Shaping a minibinder against a DUF2442 protein

The target is a DUF2442 domain-containing protein from Phaeodactylibacter sp.

Target sequence: MIQDEYILSKFNALLPEDKVQVLLKALDLMAEGKFKNKVDCISLAMGIPLFPQIKSIINIEGYKMTVRFDNQEERIIDFLEILEDKKPFHELLLGDYKKFKEVEIIDGTLAWLNIGSWSKDINGNEVFDYYDIDPGLLYENSAPSAGAAVGGGEV

Starting binder: MPRLPRKAYLELPVGDRTLIIYLERSYDLDGEIVYRPTSVVKNPEEVKDDPNISDYYRKVKIVGLIQ

Predicted structure:
């Protein structure tokens, strides 16, 4: 698994003492049984979020975005495919293409600072709560950038 | 009710110790709030200004966590 190989390569690059400390934390995480995947426990113990993080947006074409993840993968997110038609969230994100294109990368994922809702914080102050989408869900619902131009040859 | 915090934490008891796991809020593909684990907290004092962890147990989904 590409993500697992990425995480293990990071672990293997650690100094021996740091490896020991990471493993001690990872064993504690595994002992409680909240995470089945041992590599996920190692990732968290190293301070690396469990899911591939989006590093950059390579291209936006219609409602398809080609992105690069921090594990070096390039993947295509087709928002017309992954957002369920006839639901409010589909209309909120895709109903104004100019706003959709103004997507940014914040905290390792796609965020739309101009699409969201108003809510109140704990002190009662009004706050604009912009939308973003969990990067693990974006990754799971993306396709490899095999949509890059296929050579003219037969396969 | 105040909105759910963008940053939260999970306390995970391990024997007589407690691990603290940092959580970040986001949205799923239906527009519902989810939290995702990002790291084991290196310094527990960093979480002292975060929201009450009991609000965290109000059935909000945590991605990658076994129930």
């Amino acid at each position: 698994m590409i993500q697992d190989e990425y995480i293990l390569s990071k672990f293997n690059a650690l100094l021996p003492e740091d490896k020991v400390q990471v493993l001690l934390k990872a064993l504690d995480l595994m002992a409680e049984g909240k995470f089945k995947n041992k590599v996920d426990c190692i990732s968290l113990a190293m301070g690396i979020p469990l899911f591939p993080q989006i590093k950059s947006i390579i291209n936006i074409e219609g409602y398809k975005m080609t992105v690069r993840f921090d594990n070096q993968e390039e993947r295509i997110i087709d928002f017309l495919e992954i957002l369920e038609d006839k639901k409010p969230f589909h209309e909120l994100l895709l109903g104004d293409y100019k706003k959709f294109k103004e997507v940014e990368i914040i905290d390792g994922t796609l965020a739309w600072l101009n699409i969201g809702s108003w809510s109140k914080d704990i002190n009662g102050n009004e706050v604009f709560d912009y939308y973003d989408i969990d990067p693990g869900l974006l990754y799971e619902n993306s396709a490899p950038s095999a949509g890059a131009a296929v050579g003219g040859g037969e396969v | 009710m105040p909105r759910l915090p963008r940053k939260a934490y999970l306390e995970l008891p391990v024997g007589d110790r407690t691990l603290i796991i940092y959580l970040e809020r986001s949205y799923d593909l239906d527009g519902e709030i989810v939290y995702r684990p990002t790291s084991v907290v290196k310094n527990p004092e960093e979480v002292k200004d975060d929201p009450n962890i009991s609000d965290y147990y109000r059935k909000v989904k945590i991605v990658g966590l076994i129930q």

All structures and outcomes here are computed, with a model's score for the interface standing in for laboratory measurement.

Problem 1. Binder loop residue Val63 rests on target Phe51, and nearby Leu65 on target Lys34 and Phe35. What follows from p.Val63Met with p.Leu65Asp?

Solution. The variant is predicted to bind far more weakly, so the start remains the working design. Neither new residue holds a steady contact. Aspartate probably suits the greasy Phe35 ring poorly, though methionine may share the blame.

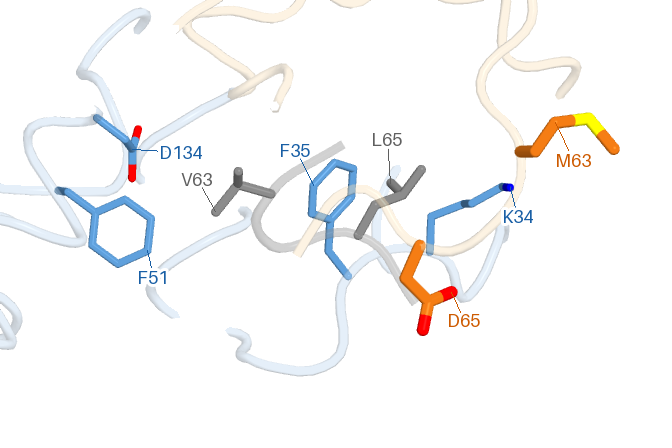
Binder p.Val63Met and p.Leu65Asp (old side chains gray, new orange) with target Lys34, Phe35 and Phe51 (blue). Dashes in these pictures mark polar contacts in a single prediction; some don't hold up in repeat predictions, and the text doesn't count them.

Problem 2. Binder Arg17 (strand 2) salt-bridges target Asp28, while Arg36 (strand 3) hydrogen-bonds to target Gln53 and the Asp107 backbone. How do p.Arg17Tyr and p.Arg36Tyr fare?

Solution. They are inferior by the score and are dropped. Tyr17 hydrogen-bonds to Asp28, and Tyr36 keeps only its packing on target Pro135. Losing positive charge near acidic residues may be the cost.

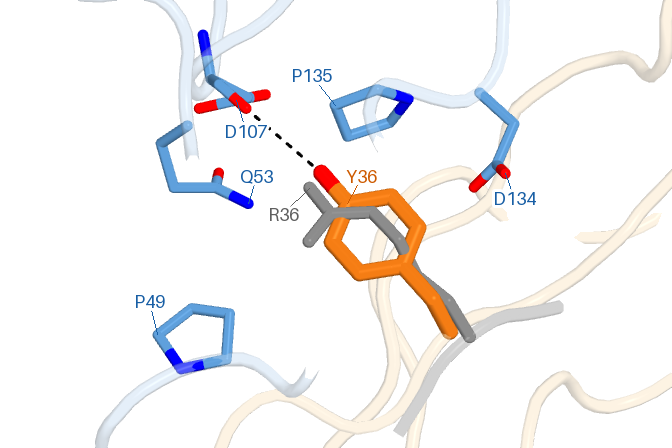
Binder p.Arg36Tyr with target Gln53, Asp107 and Pro135.

Problem 3. Binder Gly31 (strand 3) grazes target Phe89, and Val63 lies against target Phe51. What do p.Gly31Asp and p.Val63Arg do?

Solution. Predicted binding is far tighter, and both enter the working design. Asp31 nestles against target Lys87, Phe89, His90 and Tyr131, hydrogen-bonding to the last two and the Phe89 backbone. Arg63 keeps Phe51, reaches target Leu137 and salt-bridges target Asp134 and Glu140. Both find complementary polar partners, so either could contribute.

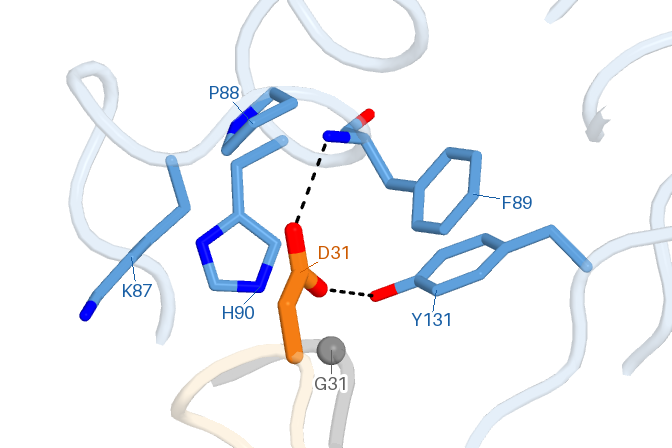
Binder p.Gly31Asp with target Lys87, Phe89, His90 and Tyr131.

Problem 4. Binder loop residue Arg3 touches target Ser119, Val127 and Asp129, and Arg63 bridges target Asp134 and Glu140. What about p.Arg3Glu with p.Arg63Val?

Solution. This step is far inferior by the score. Glu3 only brushes the target, and Val63 has no lasting contact. The lost salt bridges probably matter, and Asp129 may repel the glutamate.

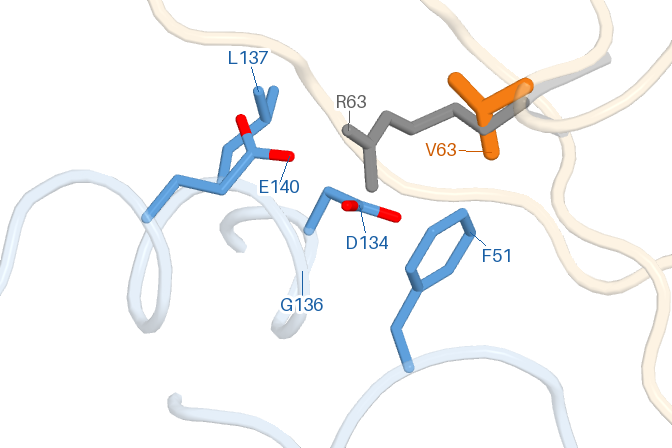
Binder p.Arg63Val with target Phe51, Asp134 and Glu140.

Problem 5. Binder Arg36 touches target Asp107 and Pro135, while Arg63 pairs with target Asp134 and Glu140. What comes of p.Arg36Glu and p.Arg63Pro?

Solution. Much weaker binding is predicted, and the model cannot place the binder reliably. An acid and a rigid proline plausibly mismatch this acidic patch.

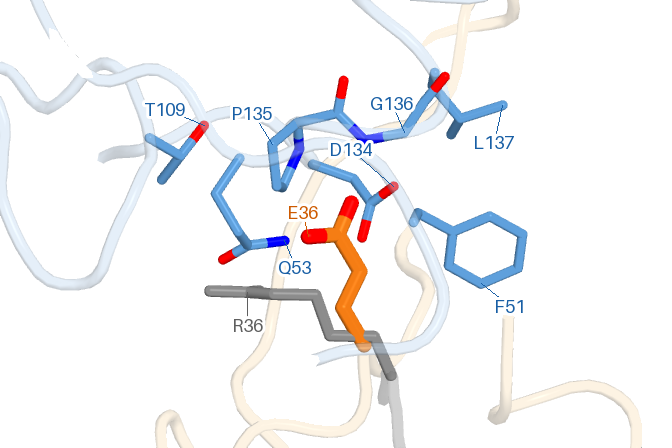
Binder p.Arg36Glu, overlaid on the earlier pose, with target Gln53, Asp134 and Pro135.

Problem 6. Binder Arg25 (strand 2) salt-bridges target Asp129, and Val40 (strand 3) sits against target Leu29 and Leu44. How do p.Arg25Ile and p.Val40Ile compare?

Solution. By the score they are far inferior, with no dependable pose. Isoleucine cannot form the salt bridge, and at position 40 its extra carbon may crowd the leucines.

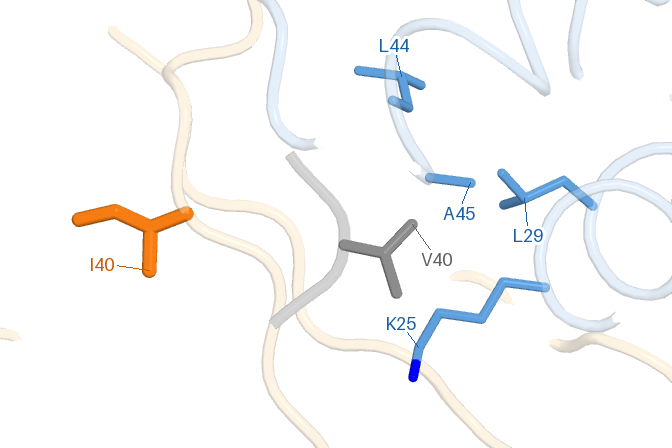
Binder p.Val40Ile, overlaid on the earlier pose, with target Leu29 and Leu44.

Problem 7. Binder Arg25 pairs with target Asp129. Tyr27 (strand 2) covers target Phe89 and Tyr131 and shares backbone hydrogen bonds with target Asp132 and Asp134. What follows p.Arg25Gln with p.Tyr27Asp?

Solution. The variant is predicted to bind far more weakly, and its placement is uncertain. Likely causes are lost aromatic packing and a more negative strand facing target aspartates.

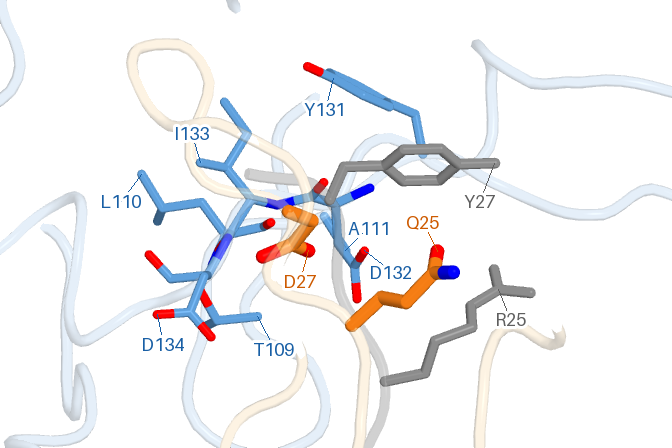
Binder p.Arg25Gln and p.Tyr27Asp, overlaid on the earlier pose, with target Tyr131, Asp132 and Asp134.

Problem 8. Binder loop residue Gly15 has no regular partner, while Leu19 (strand 2) leans on target Asp28 and Leu29. What do p.Gly15Ala and p.Leu19Ala do?

Solution. Predicted binding weakens greatly, leaving no trustworthy pose. Ala19 may be too short to reach the target helix, or the loop may need glycine's flexibility.

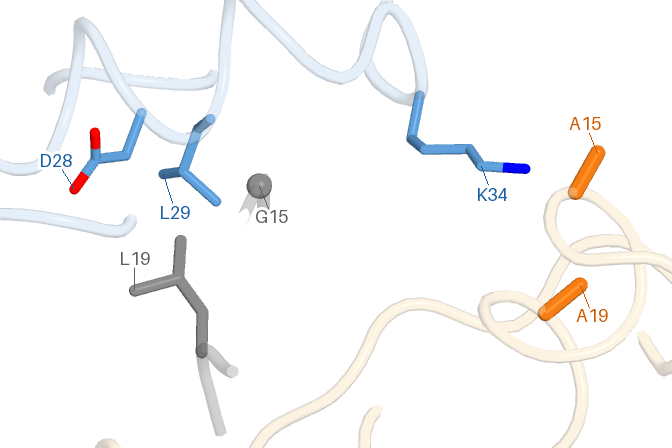
Binder p.Gly15Ala and p.Leu19Ala, overlaid on the earlier pose, with target Asp28 and Leu29.

Problem 9. Binder Arg25 pairs with target Asp129, and Asp31 hydrogen-bonds to target Phe89, His90 and Tyr131. What about p.Arg25His with p.Asp31Tyr?

Solution. The pair is far inferior by the score. His25 loses the salt bridge, and Tyr31 meets Phe89 and Tyr131 without hydrogen bonds. Ring packing apparently cannot make up for these polar contacts.

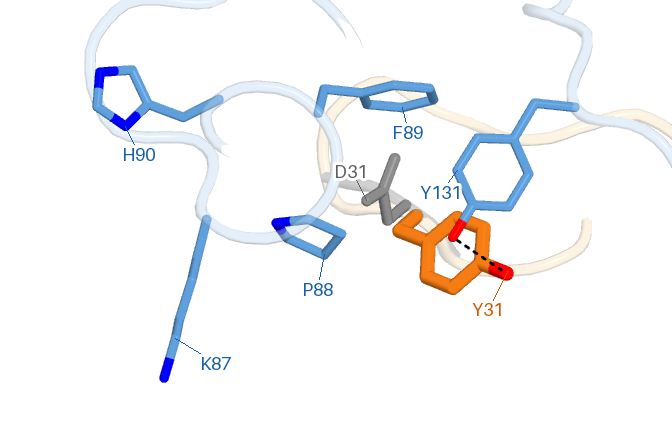
Binder p.Asp31Tyr with target Phe89, His90 and Tyr131.

Problem 10. Binder Ser26 (strand 2) hydrogen-bonds to target Asp134, and Ser39 (strand 3) touches target Gly47. How do p.Ser26Asp and p.Ser39Arg fare?

Solution. Far weaker binding is predicted, and the pose is unresolved. Repulsion between Asp26 and Asp134 is plausible, though arginine's bulk could also contribute.

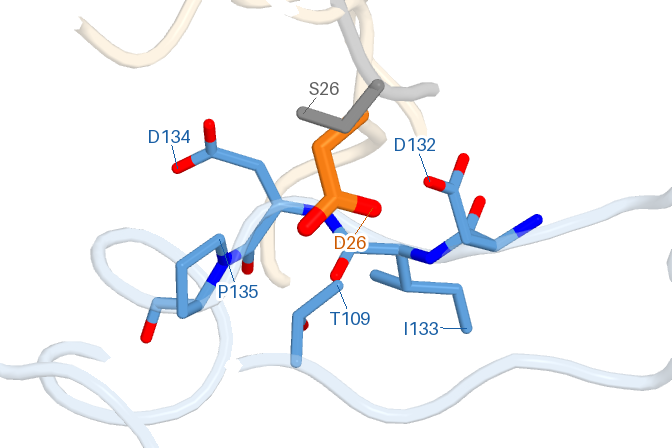
Binder p.Ser26Asp, overlaid on the earlier pose, with target Asp132 and Asp134.

Problem 11. Binder Val14 (strand 1) lies against target Asp28 and Glu32, while Ile21 (strand 2) skims target Leu29. What comes of p.Val14His and p.Ile21Leu?

Solution. This variant is predicted to bind more tightly and becomes the working design. His14 hydrogen-bonds to both acids, and Leu21 settles against target Phe35. A polar donor and a reshaped hydrophobe both seem apt, but their effects are not separated.

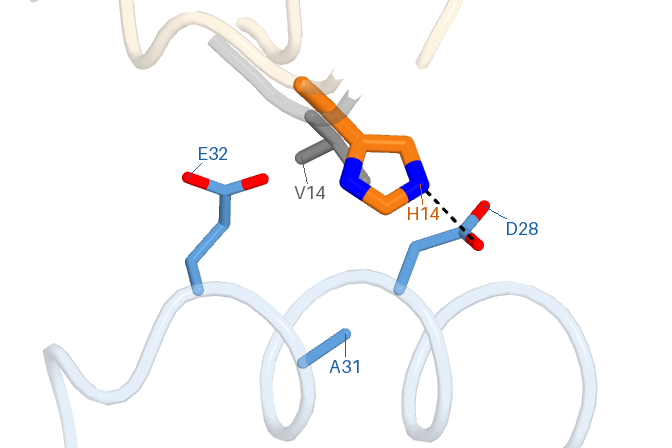
Binder p.Val14His with target Asp28 and Glu32.

Problem 12. Binder Glu24 (strand 2) sits near the like-charged target Asp107, and Leu65 touches target Lys34 and Phe35. What do p.Glu24Leu and p.Leu65Val do?

Solution. They are far inferior by the score, and the binder has no reliable placement. Valine's shorter reach may outweigh any relief from repulsion, but no contacts are available to confirm this.

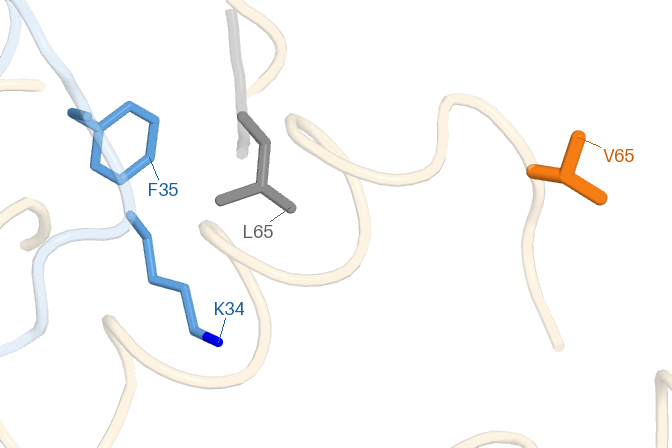
Binder p.Leu65Val, overlaid on the earlier pose, with target Lys34 and Phe35.

Problem 13. Binder Glu24 neighbours target Asp107, and loop residue Gly64 grazes target Lys34, Phe35, Leu50 and Phe51. What follows p.Glu24Tyr with p.Gly64Leu?

Solution. Predicted binding is much weaker, although Tyr24 hydrogen-bonds to Asp107. Leu64 brushes only Lys34, and binder Arg63 loses Phe51, suggesting that leucine disturbs the loop.

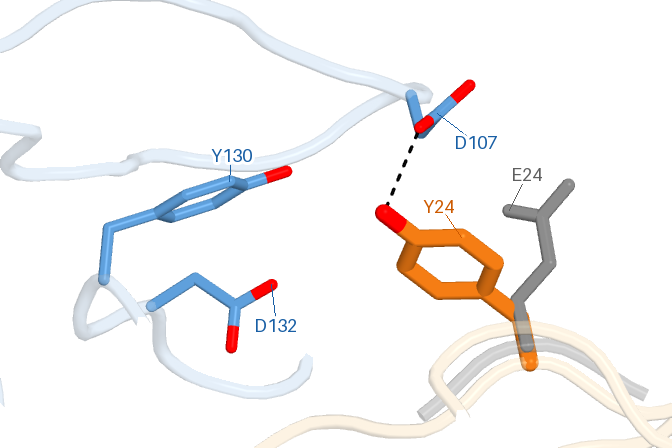
Binder p.Glu24Tyr with target Asp107, Tyr130 and Asp132.

Problem 14. On binder strand 2, Leu21 rests on target Phe35, and the binder's own Asp28 skims target Tyr131 and Leu137. How do p.Leu21Arg and p.Asp28Glu compare?

Solution. This step is far inferior by the score and yields no dependable pose. Placing arginine's charge in a hydrophobic patch seems the likelier cause.

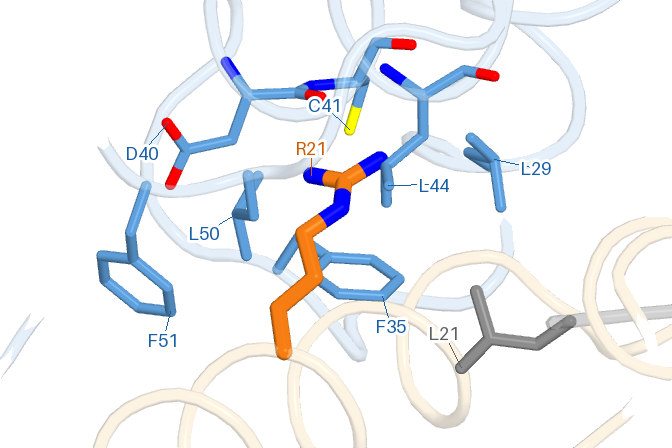
Binder p.Leu21Arg, overlaid on the earlier pose, with target Leu29, Phe35 and Leu44.

Problem 15. Binder Val40 contacts target Lys25, Leu29 and Leu44, while Arg63 bridges target Asp134 and Glu140. What about p.Val40Thr with p.Arg63Glu?

Solution. The variant is predicted to bind far more weakly. Thr40 still touches both leucines, but Glu63 has no steady partner, which points toward repulsion by the target acids.

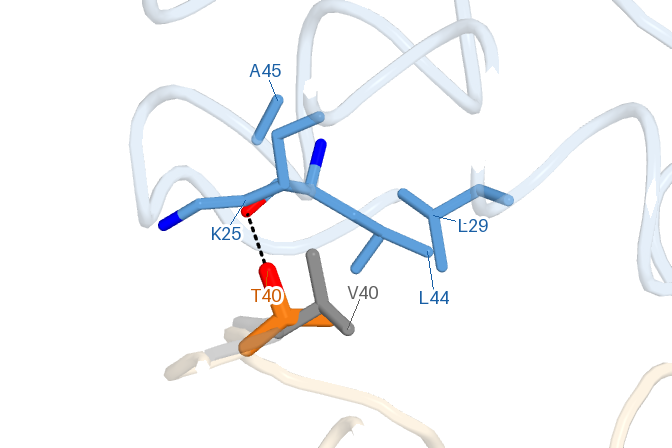
Binder p.Val40Thr with target Lys25, Leu29 and Leu44.

Problem 16. Binder loop residue Arg6 salt-bridges target Asp129 and Asp132 and contacts target Tyr130. Binder Ser26 touches target Ile133 and Asp134. What do p.Arg6Leu and p.Ser26Gly do?

Solution. By the score, the result is far inferior. Leu6 holds no contact, and Gly26 merely grazes Asp132. Lost charge pairing probably hurts, and glycine may loosen the strand.

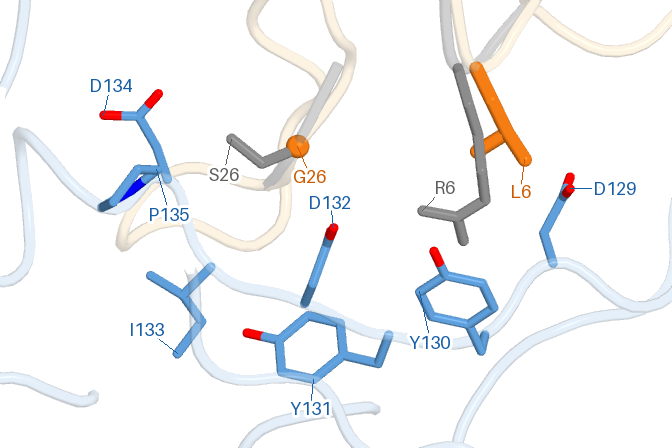
Binder p.Arg6Leu and p.Ser26Gly with target Asp129, Asp132 and Asp134.

Problem 17. Binder Ser39 touches target Gly47, and Arg63 engages target Phe51, Asp134, Leu137 and Glu140. How do p.Ser39Lys and p.Arg63Val fare?

Solution. Weaker binding is predicted. Lys39 keeps Gly47 while Val63 retains only Phe51, again suggesting that arginine's salt bridges matter.

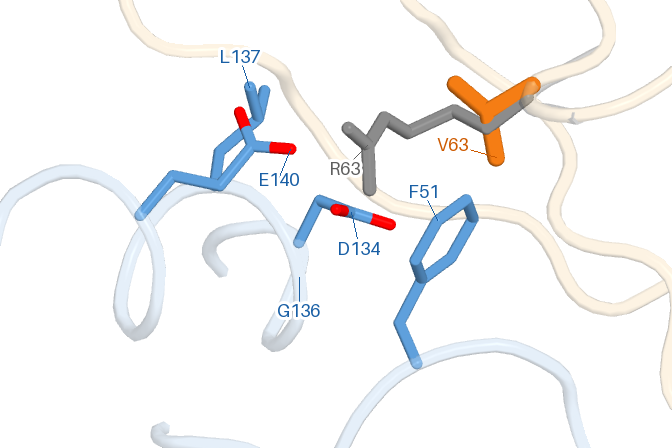
Binder p.Arg63Val with target Phe51, Asp134 and Glu140.

The best design comes from step 11 and carries p.Val14His, p.Ile21Leu, p.Gly31Asp and p.Val63Arg. It is predicted to bind far more tightly than the start.

Final binder: MPRLPRKAYLELPHGDRTLILYLERSYDLDDEIVYRPTSVVKNPEEVKDDPNISDYYRKVKIRGLIQ

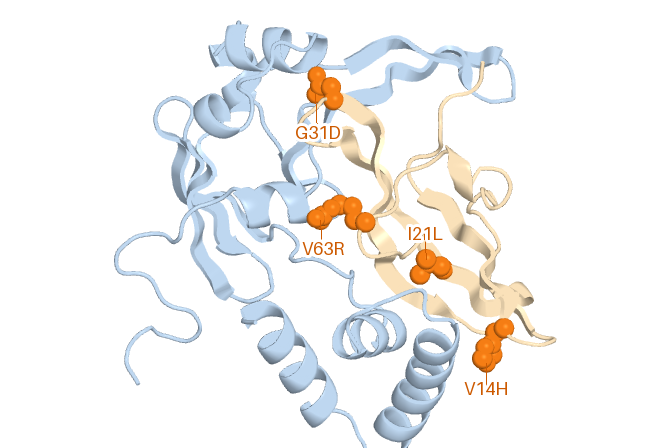
The final complex, with the target pale blue, the binder pale orange and substituted side chains as orange spheres.

Because substitutions come in pairs, each position's preference is an inference. The predictions favor binder arginines facing target acids: Arg63 at Asp134 and Glu140, Arg36 at Asp134, Arg6 at Asp129 and Asp132, and Arg25 at Asp129. They also favor hydrogen-bonding side chains, with binder Asp31 beside target His90 and Tyr131, and binder His14 beside target Asp28 and Glu32.

For packing, they favor the binder's aromatic Tyr27, small Ser26, and hydrophobic Leu19, Leu21, Val40 and Leu65, the last four covering target Leu29, Phe35 and Leu44. They disfavor new acids facing the target's acidic patches, charged or shortened side chains at those leucine positions, and possibly bulk at binder Gly64.